# A nanobody interface along the strands of a bacterial glutaredoxin-domain protein

A binding site that mixes hydrocarbon, charge and exposed backbone asks several things of its partner at once. Nonpolar side chains must be covered closely, while polar groups that give up water need something in its place. The site considered here, on a bacterial glutaredoxin domain-containing protein, posed this problem for a nanobody across a surface of strands, helices and loops. All structures and binding effects described below were computed, and none is an experimental observation.

Target sequence: MPPIDVLILTQDYCGFCEEARAVFQRLTREFPLSIAILDINSPEGQELAARGGVLFPPGVFIGGEPFCYGRPSEQKIRREMERRLSRSP

Starting nanobody: QVQLVESGGGLVQPGGSLRLSCAASGFFFFLHDMNWVRQPPGKGLEWVSDIDPKNGKTTYADSVEGRFTIIRDNDKKMVYLQMTSLKTEDTAVYYCARGADVIYGGRGTFVLDYEGQGTQVTVSS

The two are predicted to dock like this:
């Protein structure tokens, strides 16, 4: 069963980034996740933020694709994780 | 979708050289250890080499150390395996594999993902 790739763009002094990390930490109990954290201010982070339309941290990429940014929604993220693990009807 | 496409294999005589290539896509290449593994005829997979994404540190299986060199190009998302002093025991299908840390149920593990068809290397007189 392949893991779900998650990349989170973060920065210091970022309350929403802390919330996002907590959401994904809880989700590791239910889903096989490969989680990478990248500083949004790094050269790579800036390029990804621009490409993914991330206007402010955190930026969340799932399966290599931009998914959301800003205040996390555990319900929205969980639904996406469930979608990736289930078979198509 | 993760894709790893190997190429550069062929038939070569003992003592010869080959350079294998691996084109990667569908994931953030610069974040992952990249590896070569091989499967000799009728045998299981054998780890060959890896290269660290950040500092470029390389490691090798004892059987190939001094003869093989792993190289990565993050800009082109390529991994190479430069093979020299080839022996008949190097005959195998060679696969490129990405390393990933996976967390599930609160436990982390490191896995190698290999998705390509591999490239055949045959060392024969």
């Amino acid at each position: 069963m392949p893991p779900i790739d998650v990349l989170i763009l973060t920065q210091d002094y970022c309350g929403f980034c802390e919330e996002a990390r907590a959401v994904f930490q809880r989700l590791t109990r239910e889903f096989p996740l490969s989680i990478a954290i990248l500083d949004i201010n790094s050269p790579e982070g800036q390029e990804l933020a621009a490409r993914g339309g991330v206007l402010f941290p955190p930026g969340v990429f799932i399966g290599g694709e931009p998914f959301c940014y800003g205040r996390p929604s555990e319900q929205k993220i969980r639904r996406e994780m469930e979608r990736r693990l289930s078979r198509s009807p | 979708q993760v894709q790893l496409v190997e190429s550069g294999g062929g038939l070569v005589q003992p003592g010869g050289s080959l350079r294998l290539s691996c084109a990667a896509s569908g994931f953030f290449f610069f974040l992952h250890d990249m590896n070569w593994v091989r499967q000799p005829p009728g045998k299981g997979l054998e780890w060959v080499s890896d290269i660290d994404p950040k500092n470029g540190k390389t490691t090798y299986a004892d059987s190939v150390e001094g003869r093989f060199t792993i190289i990565r190009d993050n800009d082109k998302k390529m991994v190479y395996l430069q093979m020299t002093s080839l022996k008949t025991e190097d005959t195998a299908v060679y696969y490129c594999a990405r390393g990933a840390d996976v967390i599930y149920g609160g436990r982390g593990t490191f896995v190698l993902d290999y998705e390509g068809q591999g490239t055949q290397v045959t060392v024969s007189s």

Numbering runs sequentially along each chain and follows no antibody scheme. Residues belong to the nanobody unless marked as the target's. Each variant was compared with the parent sequence, meaning the best design available at that point.

## The CDR1 patch and the salt bridge

The first variant carried Leu31Gly in CDR1, the first binding loop, where leucine only grazed the target's strand residues Leu7 and Ala36. The prediction was that it should bind far less tightly than the parent sequence. No reliable bound arrangement emerged. Glycine removes the side chain and loosens the backbone, so the leucine may have supported the loop's shape more than its light contact suggested.

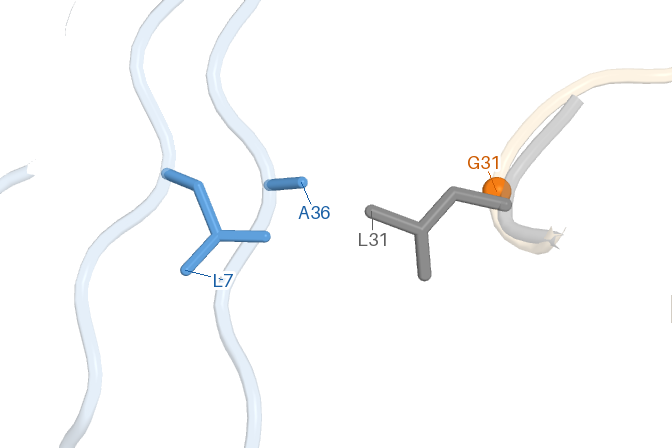
Leu31Gly overlaid on the parent pose, with the old residue in gray, the new one in orange, and target Leu7 and Ala36 in blue. Only one of the repeated predictions is pictured each time, with dashes for its possible hydrogen bonds; a bond that most other predictions lack is treated as absent in the text.

Phe27His + Phe28Trp + Gly106Ser altered both CDR1 and the third loop, CDR3. Phe28 had rested against target Leu7, Leu48, Phe61 and Gly64, while Phe27 brushed target Asp5 and Gly106 brushed target Thr28 and Arg29. If tested, this variant would be expected to come out far behind the parent sequence. It could not be placed with confidence. Tryptophan may have been too large for the hydrophobic patch, although its effect was not isolated.

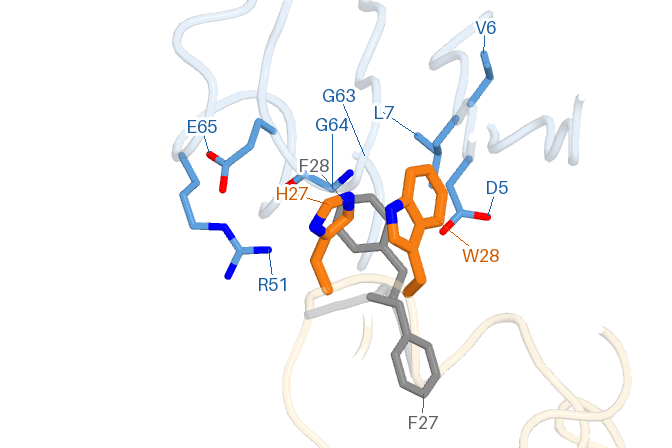
Phe28Trp and Phe27His overlaid on the parent pose, near target Asp5, Leu7, Arg51 and Gly64.

At the base of CDR3, Arg98Lys exchanged the residue that formed a salt bridge with target Asp5. The change was expected to weaken binding greatly, and the model gave no dependable complex. Lysine keeps the charge but is shorter and offers fewer hydrogen bond donors, which suggests that charge alone was insufficient in this parent sequence.

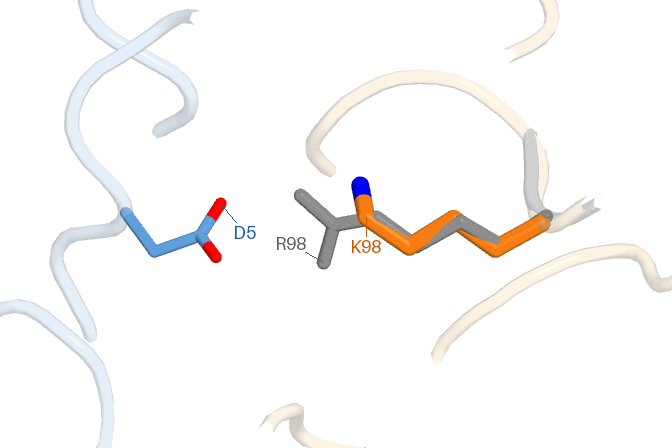
Arg98Lys overlaid on the parent pose beside target Asp5.

## The CDR3 backbone and the hydrophobic contacts

Gly106Leu added a side chain where glycine had lightly met the target's helical residues Thr28 and Arg29. Predicted affinity fell far below that of the parent sequence, and the binding geometry was left unresolved. Glycine can adopt backbone angles that are costly for leucine, and the loop may have needed that freedom here.

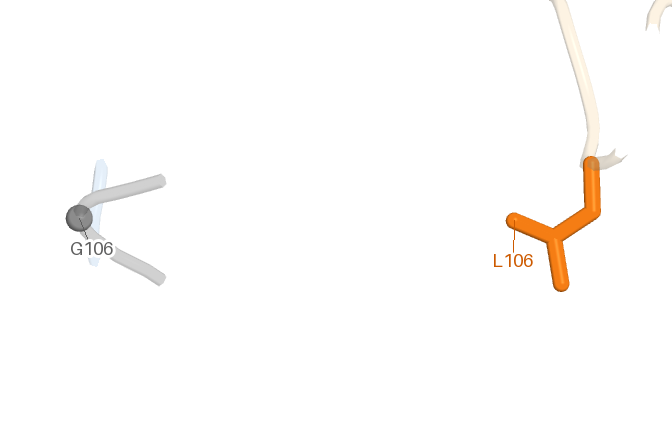
Gly106Leu overlaid on the parent pose, with no target residue near enough to be drawn.

In Phe30His + Asp101Trp + Gly105Leu, the replaced phenylalanine had lain against target Leu38 and Glu44. Asp101 had made a backbone hydrogen bond to target Ser34, and the main chain of Gly105 had bonded to that of target Thr28. By prediction, the variant should bind much less tightly than the parent sequence. Its contacts could not be established. A more polar ring at position 30 may have covered the target's leucine poorly, but either CDR3 change could also have been responsible.

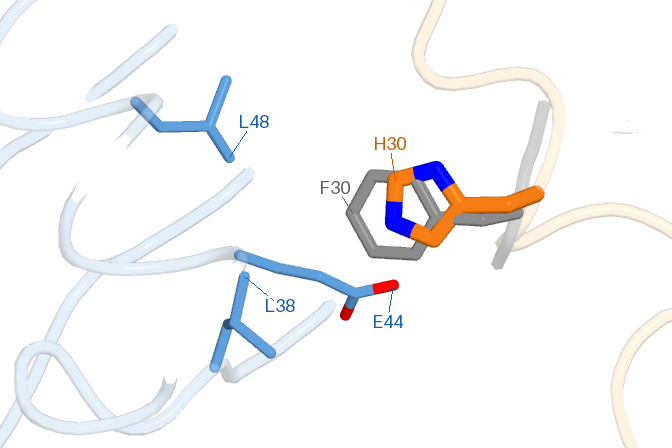
Phe30His with target Leu38, Glu44 and Leu48.

Gly105Arg changed only the glycine whose backbone bonded to target Thr28. In a test, it would be expected to finish far behind the parent sequence. No trustworthy pose was obtained. Arginine can in principle make the same main-chain bond, so the known contacts did not explain the loss.

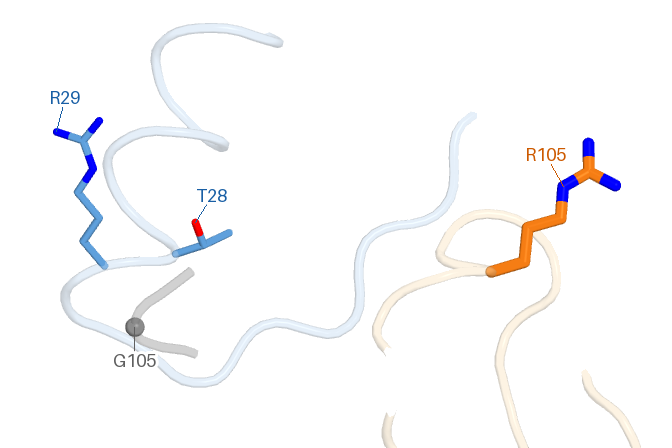
Gly105Arg overlaid on the parent pose near target Thr28 and Arg29.

Phe28Val + Asp101Thr + Tyr104Asn replaced the ring on the patch around target Leu7, the aspartate bonded to target Ser34, and the tyrosine lying across target Glu30, Phe31 and Pro32. Together these changes were expected to weaken binding severely. The nanobody found no convincing position on the target. Shrinking an aromatic side chain in each loop plausibly removed too much packing surface, though the cost could not be divided among the changes.

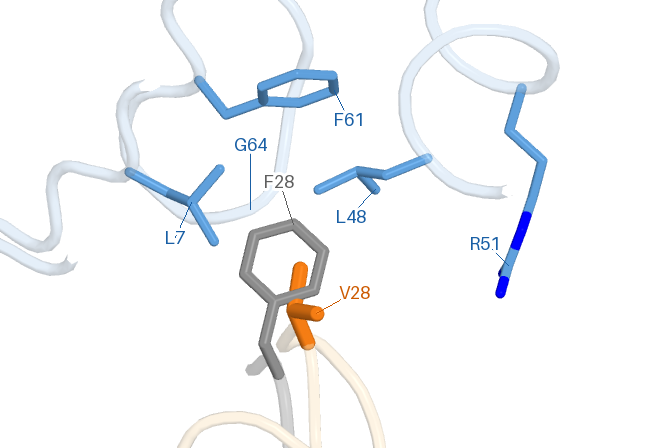
Phe28Val among target Leu7, Leu48, Arg51, Phe61 and Gly64.

Ile103Glu involved a residue with a double role, since its side chain leaned on target Thr28 and its backbone paired with that of target Leu33. Computed affinity dropped steeply relative to the parent sequence, with no reliable complex to inspect. Glutamate is costly to remove from water, and it probably suited this position beside the target's strand less well than a nonpolar, strand-favoring isoleucine.

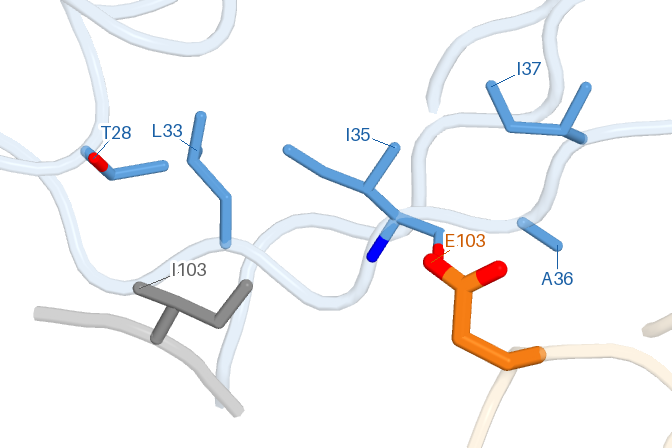
Ile103Glu overlaid on the parent pose, with target Thr28, Leu33 and Ile35.

Gly105Tyr put an aromatic ring on the residue that shared a main-chain hydrogen bond with target Thr28. This variant was predicted to bind far more weakly than the parent sequence. Its placement remained uncertain. The loop in this parent may have accommodated the side chain poorly, but no particular clash could be identified.

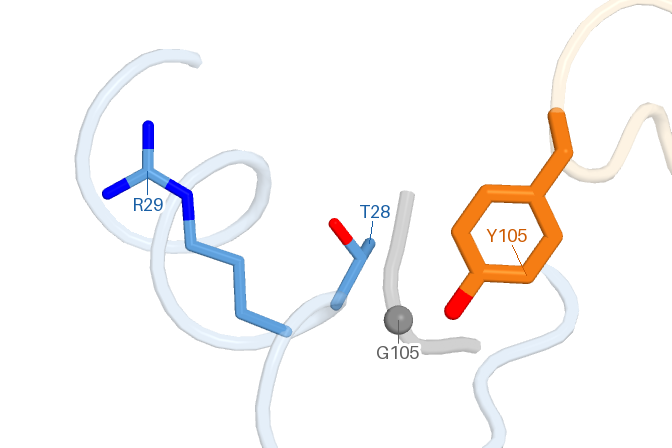
Gly105Tyr overlaid on the parent pose beside target Thr28 and Arg29.

Phe28Thr + Tyr104Trp + Gly105Thr changed the residues that had covered the target's Leu7 patch, packed along its Glu30 to Pro32 segment and bonded to its Thr28, respectively. If tested, the combination should fall far behind the parent sequence, according to the prediction. No bound geometry was well supported. Small, polar threonine seems a poor substitute for a ring on a hydrophobic patch, although the added bulk in CDR3 may also have mattered.

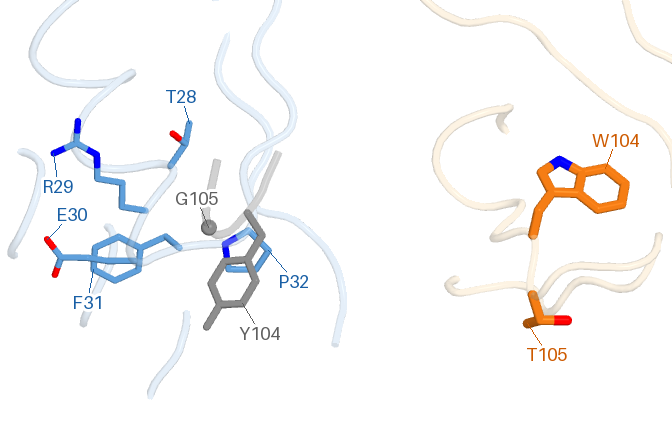
Tyr104Trp and Gly105Thr overlaid on the parent pose, along target Thr28 to Pro32.

Leu31Phe enlarged the side chain that skimmed target Leu7 and Ala36. It was expected to weaken binding greatly, and its new contacts could not be assigned with confidence. Since glycine had also fared badly here, the position appeared to favor something close to leucine in size and shape.

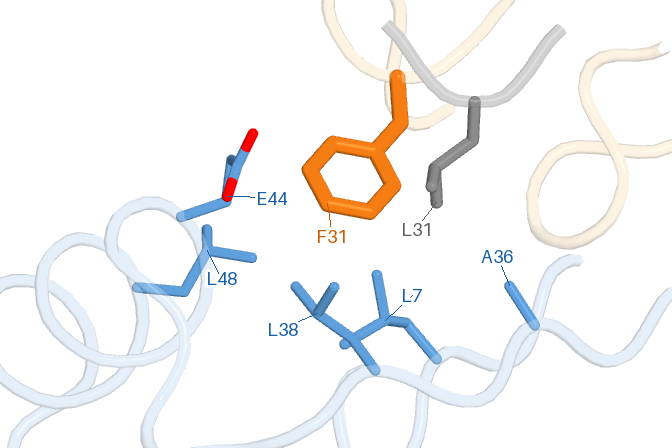
Leu31Phe with target Leu7, Ala36, Leu38, Glu44 and Leu48.

## Around target Asp5 and Ser34

Arg98Ser + Asp101Ile + Ile103Leu altered, in turn, the salt bridge partner of target Asp5, the hydrogen bond partner of target Ser34, and the residue contacting target Thr28 and Leu33. Modelled affinity fell sharply against the parent sequence. No credible pose resulted. Serine cannot form a salt bridge, which offers a likely explanation, but the accompanying changes could not be excluded.

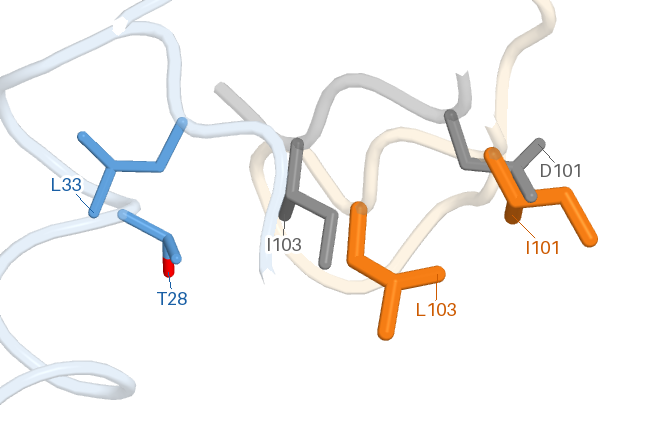
Ile103Leu and Asp101Ile overlaid on the parent pose, with target Thr28 and Leu33.

Asp101Tyr replaced only the aspartate that made a backbone hydrogen bond to target Ser34. The prediction was that this variant should bind more tightly than the parent sequence, and it became the new parent. Tyrosine merely brushed target Leu33, Ser34 and Ile35, but packing appeared elsewhere: Phe30 reached target Leu48, Asp113 met target Pro3, and Tyr114 met target Pro2. The benefit may therefore have been indirect, arising from a small adjustment in how the nanobody sat.

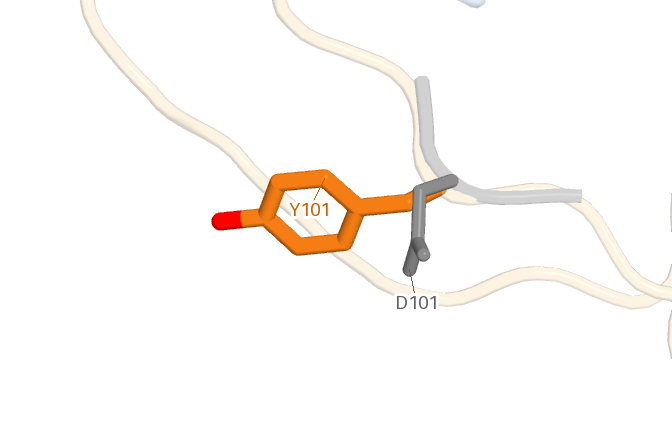
Asp101Tyr, with no target residue close enough to be drawn.

His32Phe changed a CDR1 residue in marginal contact with target Asp5 and Ser34. If tested, it would be expected to come out ahead of the parent sequence, so it was carried forward with Tyr101. Phenylalanine touched the same residues just as lightly, leaving the gain unexplained by contacts. One possibility is that a nonpolar ring shed its surrounding water more easily than histidine.

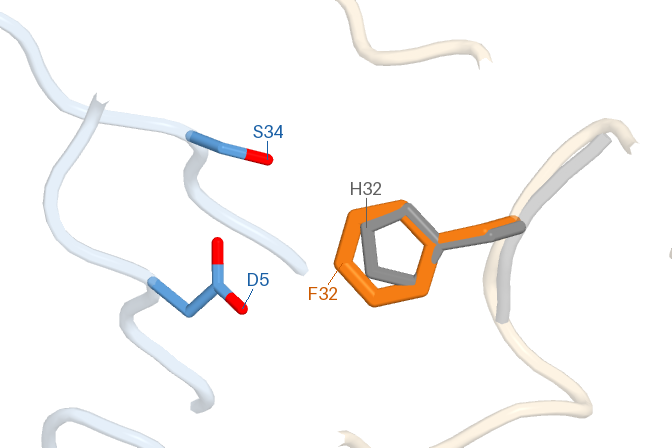
His32Phe beside target Asp5 and Ser34.

In Arg98Lys + Gly105Arg + Gly108Thr, the original Arg98 had paired with target Asp5 and Gly105 had bonded to the backbone of target Thr28, while Gly108 had no persistent target contact. The combination was expected to improve binding, and all three changes entered the parent sequence. Lys98 kept the salt bridge, Arg105 kept the main-chain bond, and Thr108 still made no lasting contact. Asp113 now lay near the like charge of target Asp5, which would ordinarily be unfavorable.

Arg98Lys and Gly105Arg had each been strongly disfavored alone in the starting sequence. Their effects therefore seemed to depend on context, whether that came from Tyr101 and Phe32, from Thr108 or from each other. No single change could be credited with the gain.

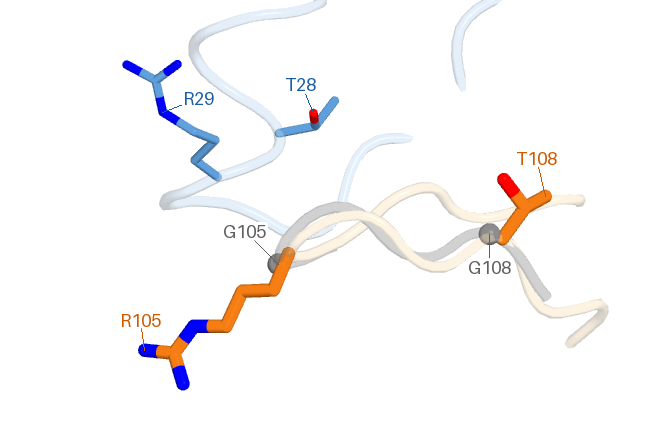
Gly105Arg and Gly108Thr with target Thr28 and Arg29.

Phe32Lys put a positive charge in place of a ring that by then packed against target Asp5. Predicted affinity fell far below that of the parent sequence. Lysine formed a salt bridge with target Asp5 and a hydrogen bond to target Ser34, and Asp113 was no longer close to that target aspartate. However, Leu31 lost its packing on target Ala36, as did Asp113 on target Pro3. The new polar bonds probably failed to repay the lost packing and the cost of desolvating lysine.

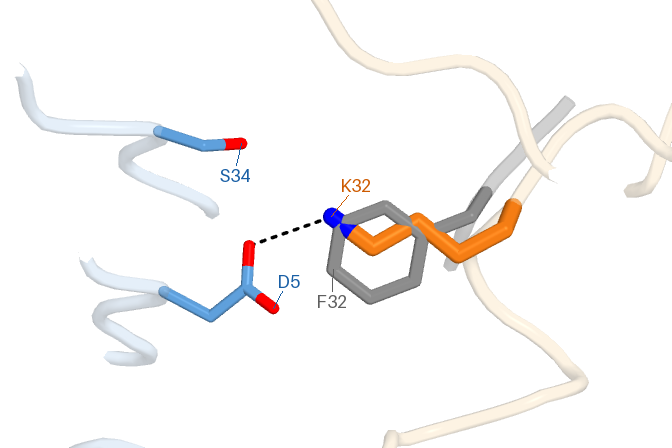
Phe32Lys beside target Asp5 and Ser34.

## The aromatic contacts of both loops

Tyr104Pro replaced the ring that lay against target Met1, Glu30, Phe31 and Pro32. By the model's estimate, this variant should bind far less tightly than the parent sequence. It yielded no dependable complex. Besides removing a broad packing surface, proline constrains the main chain, and it may have disturbed the backbone hydrogen bonds made by residues 103 and 105 on either side.

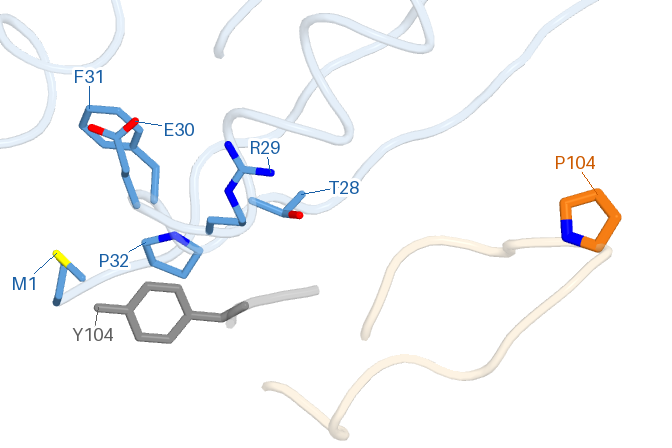
Tyr104Pro overlaid on the parent pose, with target Met1, Glu30, Phe31 and Pro32.

Phe30Tyr + Ala100Tyr + Tyr101Asp added a hydroxyl to the ring covering target Leu38, Glu44 and Leu48, and changed two residues that skimmed the target's strand around Ser34. In a test, it would be expected to trail the parent sequence by a wide margin. Tyr100 packed against target Ser34 and Asp101 lightly touched target Leu33 and Ser34, but Tyr30 retained only a glancing contact with target Glu44. Phe28 lost its packing on target Phe61 and Gly64, and Leu31 on target Ala36. This loosening of CDR1 probably outweighed the new contact, although it could not be traced to one change.

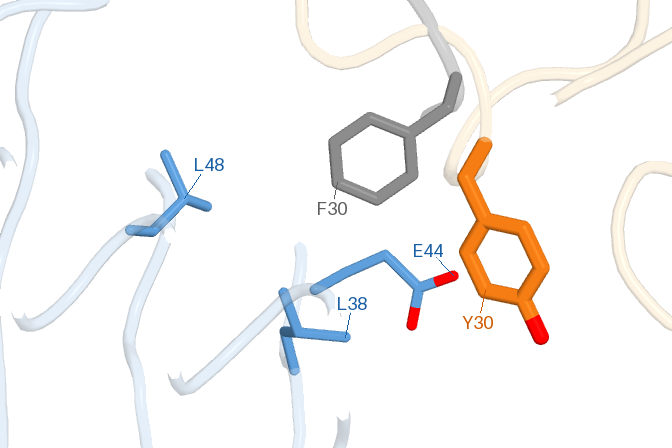
Phe30Tyr with target Leu38, Glu44 and Leu48.

Ala100Val + Ile103Tyr + Tyr104Arg lay entirely within CDR3. Ala100 had grazed target Ser34, Ile103 had engaged target Thr28 and Leu33, and Tyr104 had covered target Met1 and Glu30 to Pro32. The changes were expected to weaken binding greatly, and the bound arrangement was uncertain. Extra bulk at position 103 or loss of the ring at 104 may have spoiled the fit, with the contribution of valine unknown.

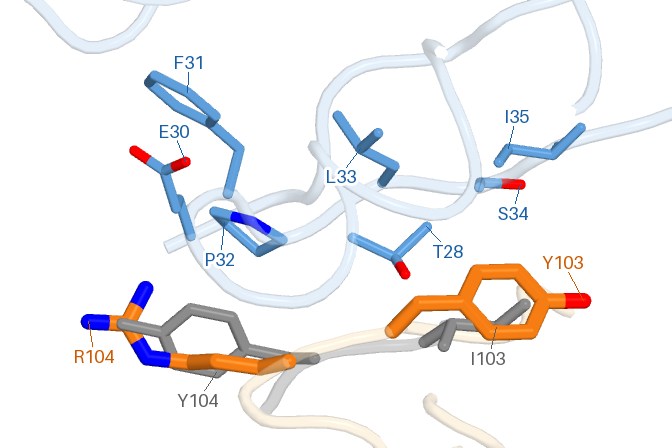
Ile103Tyr and Tyr104Arg with target Thr28 and target Glu30 to Ile35.

## The interface as a whole

The best design in the series carried His32Phe + Arg98Lys + Asp101Tyr + Gly105Arg + Gly108Thr. Its predicted binding ranked far above that of the starting nanobody, and its interface was modelled with confidence.

Final nanobody: QVQLVESGGGLVQPGGSLRLSCAASGFFFFLFDMNWVRQPPGKGLEWVSDIDPKNGKTTYADSVEGRFTIIRDNDKKMVYLQMTSLKTEDTAVYYCAKGAYVIYRGRTTFVLDYEGQGTQVTVSS

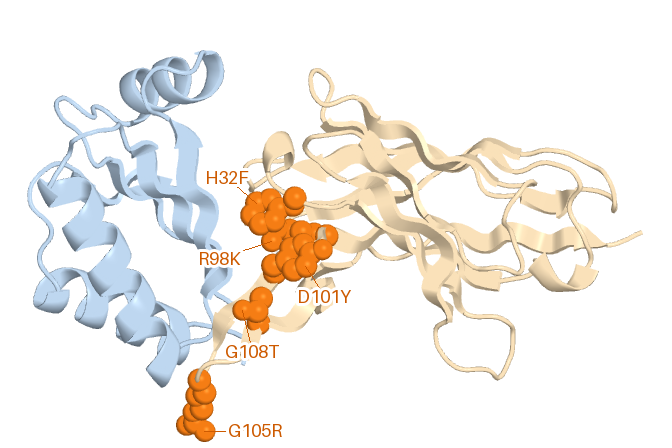
The final complex, with the target in pale blue, the nanobody in pale orange, and side chains that differ from the start as orange spheres.

The predictions favored a nonpolar CDR1, with Phe28 on target Leu7, Leu48, Phe61 and Gly64, Phe30 on target Leu38, Glu44 and Leu48, and a medium-sized Leu31 on target Leu7 and Ala36. In CDR3, the preferred design held Val102 against target Pro3 and Pro32, nonpolar Ile103 against target Thr28, and aromatic Tyr104 across target Met1 and Glu30 to Pro32. Main-chain bonds joined positions 103 and 105 to target Leu33 and Thr28, respectively. Near target Asp5 and Ser34, the favored arrangement was a positive residue at 98 with aromatic rings at 32 and 101.

The predictions argued against glycine or phenylalanine at 31, lysine at 32, glutamate at 103, proline at 104 and leucine at 106, and against tyrosine at 105 in the starting sequence. Every replacement of Phe28 or Phe30 also fared poorly, though always alongside other changes. Lys98 and Arg105 were favored only together with Phe32, Tyr101 and Thr108, so the predictions supported keeping these residues as a set while preserving the hydrophobic packing and backbone bonds around them.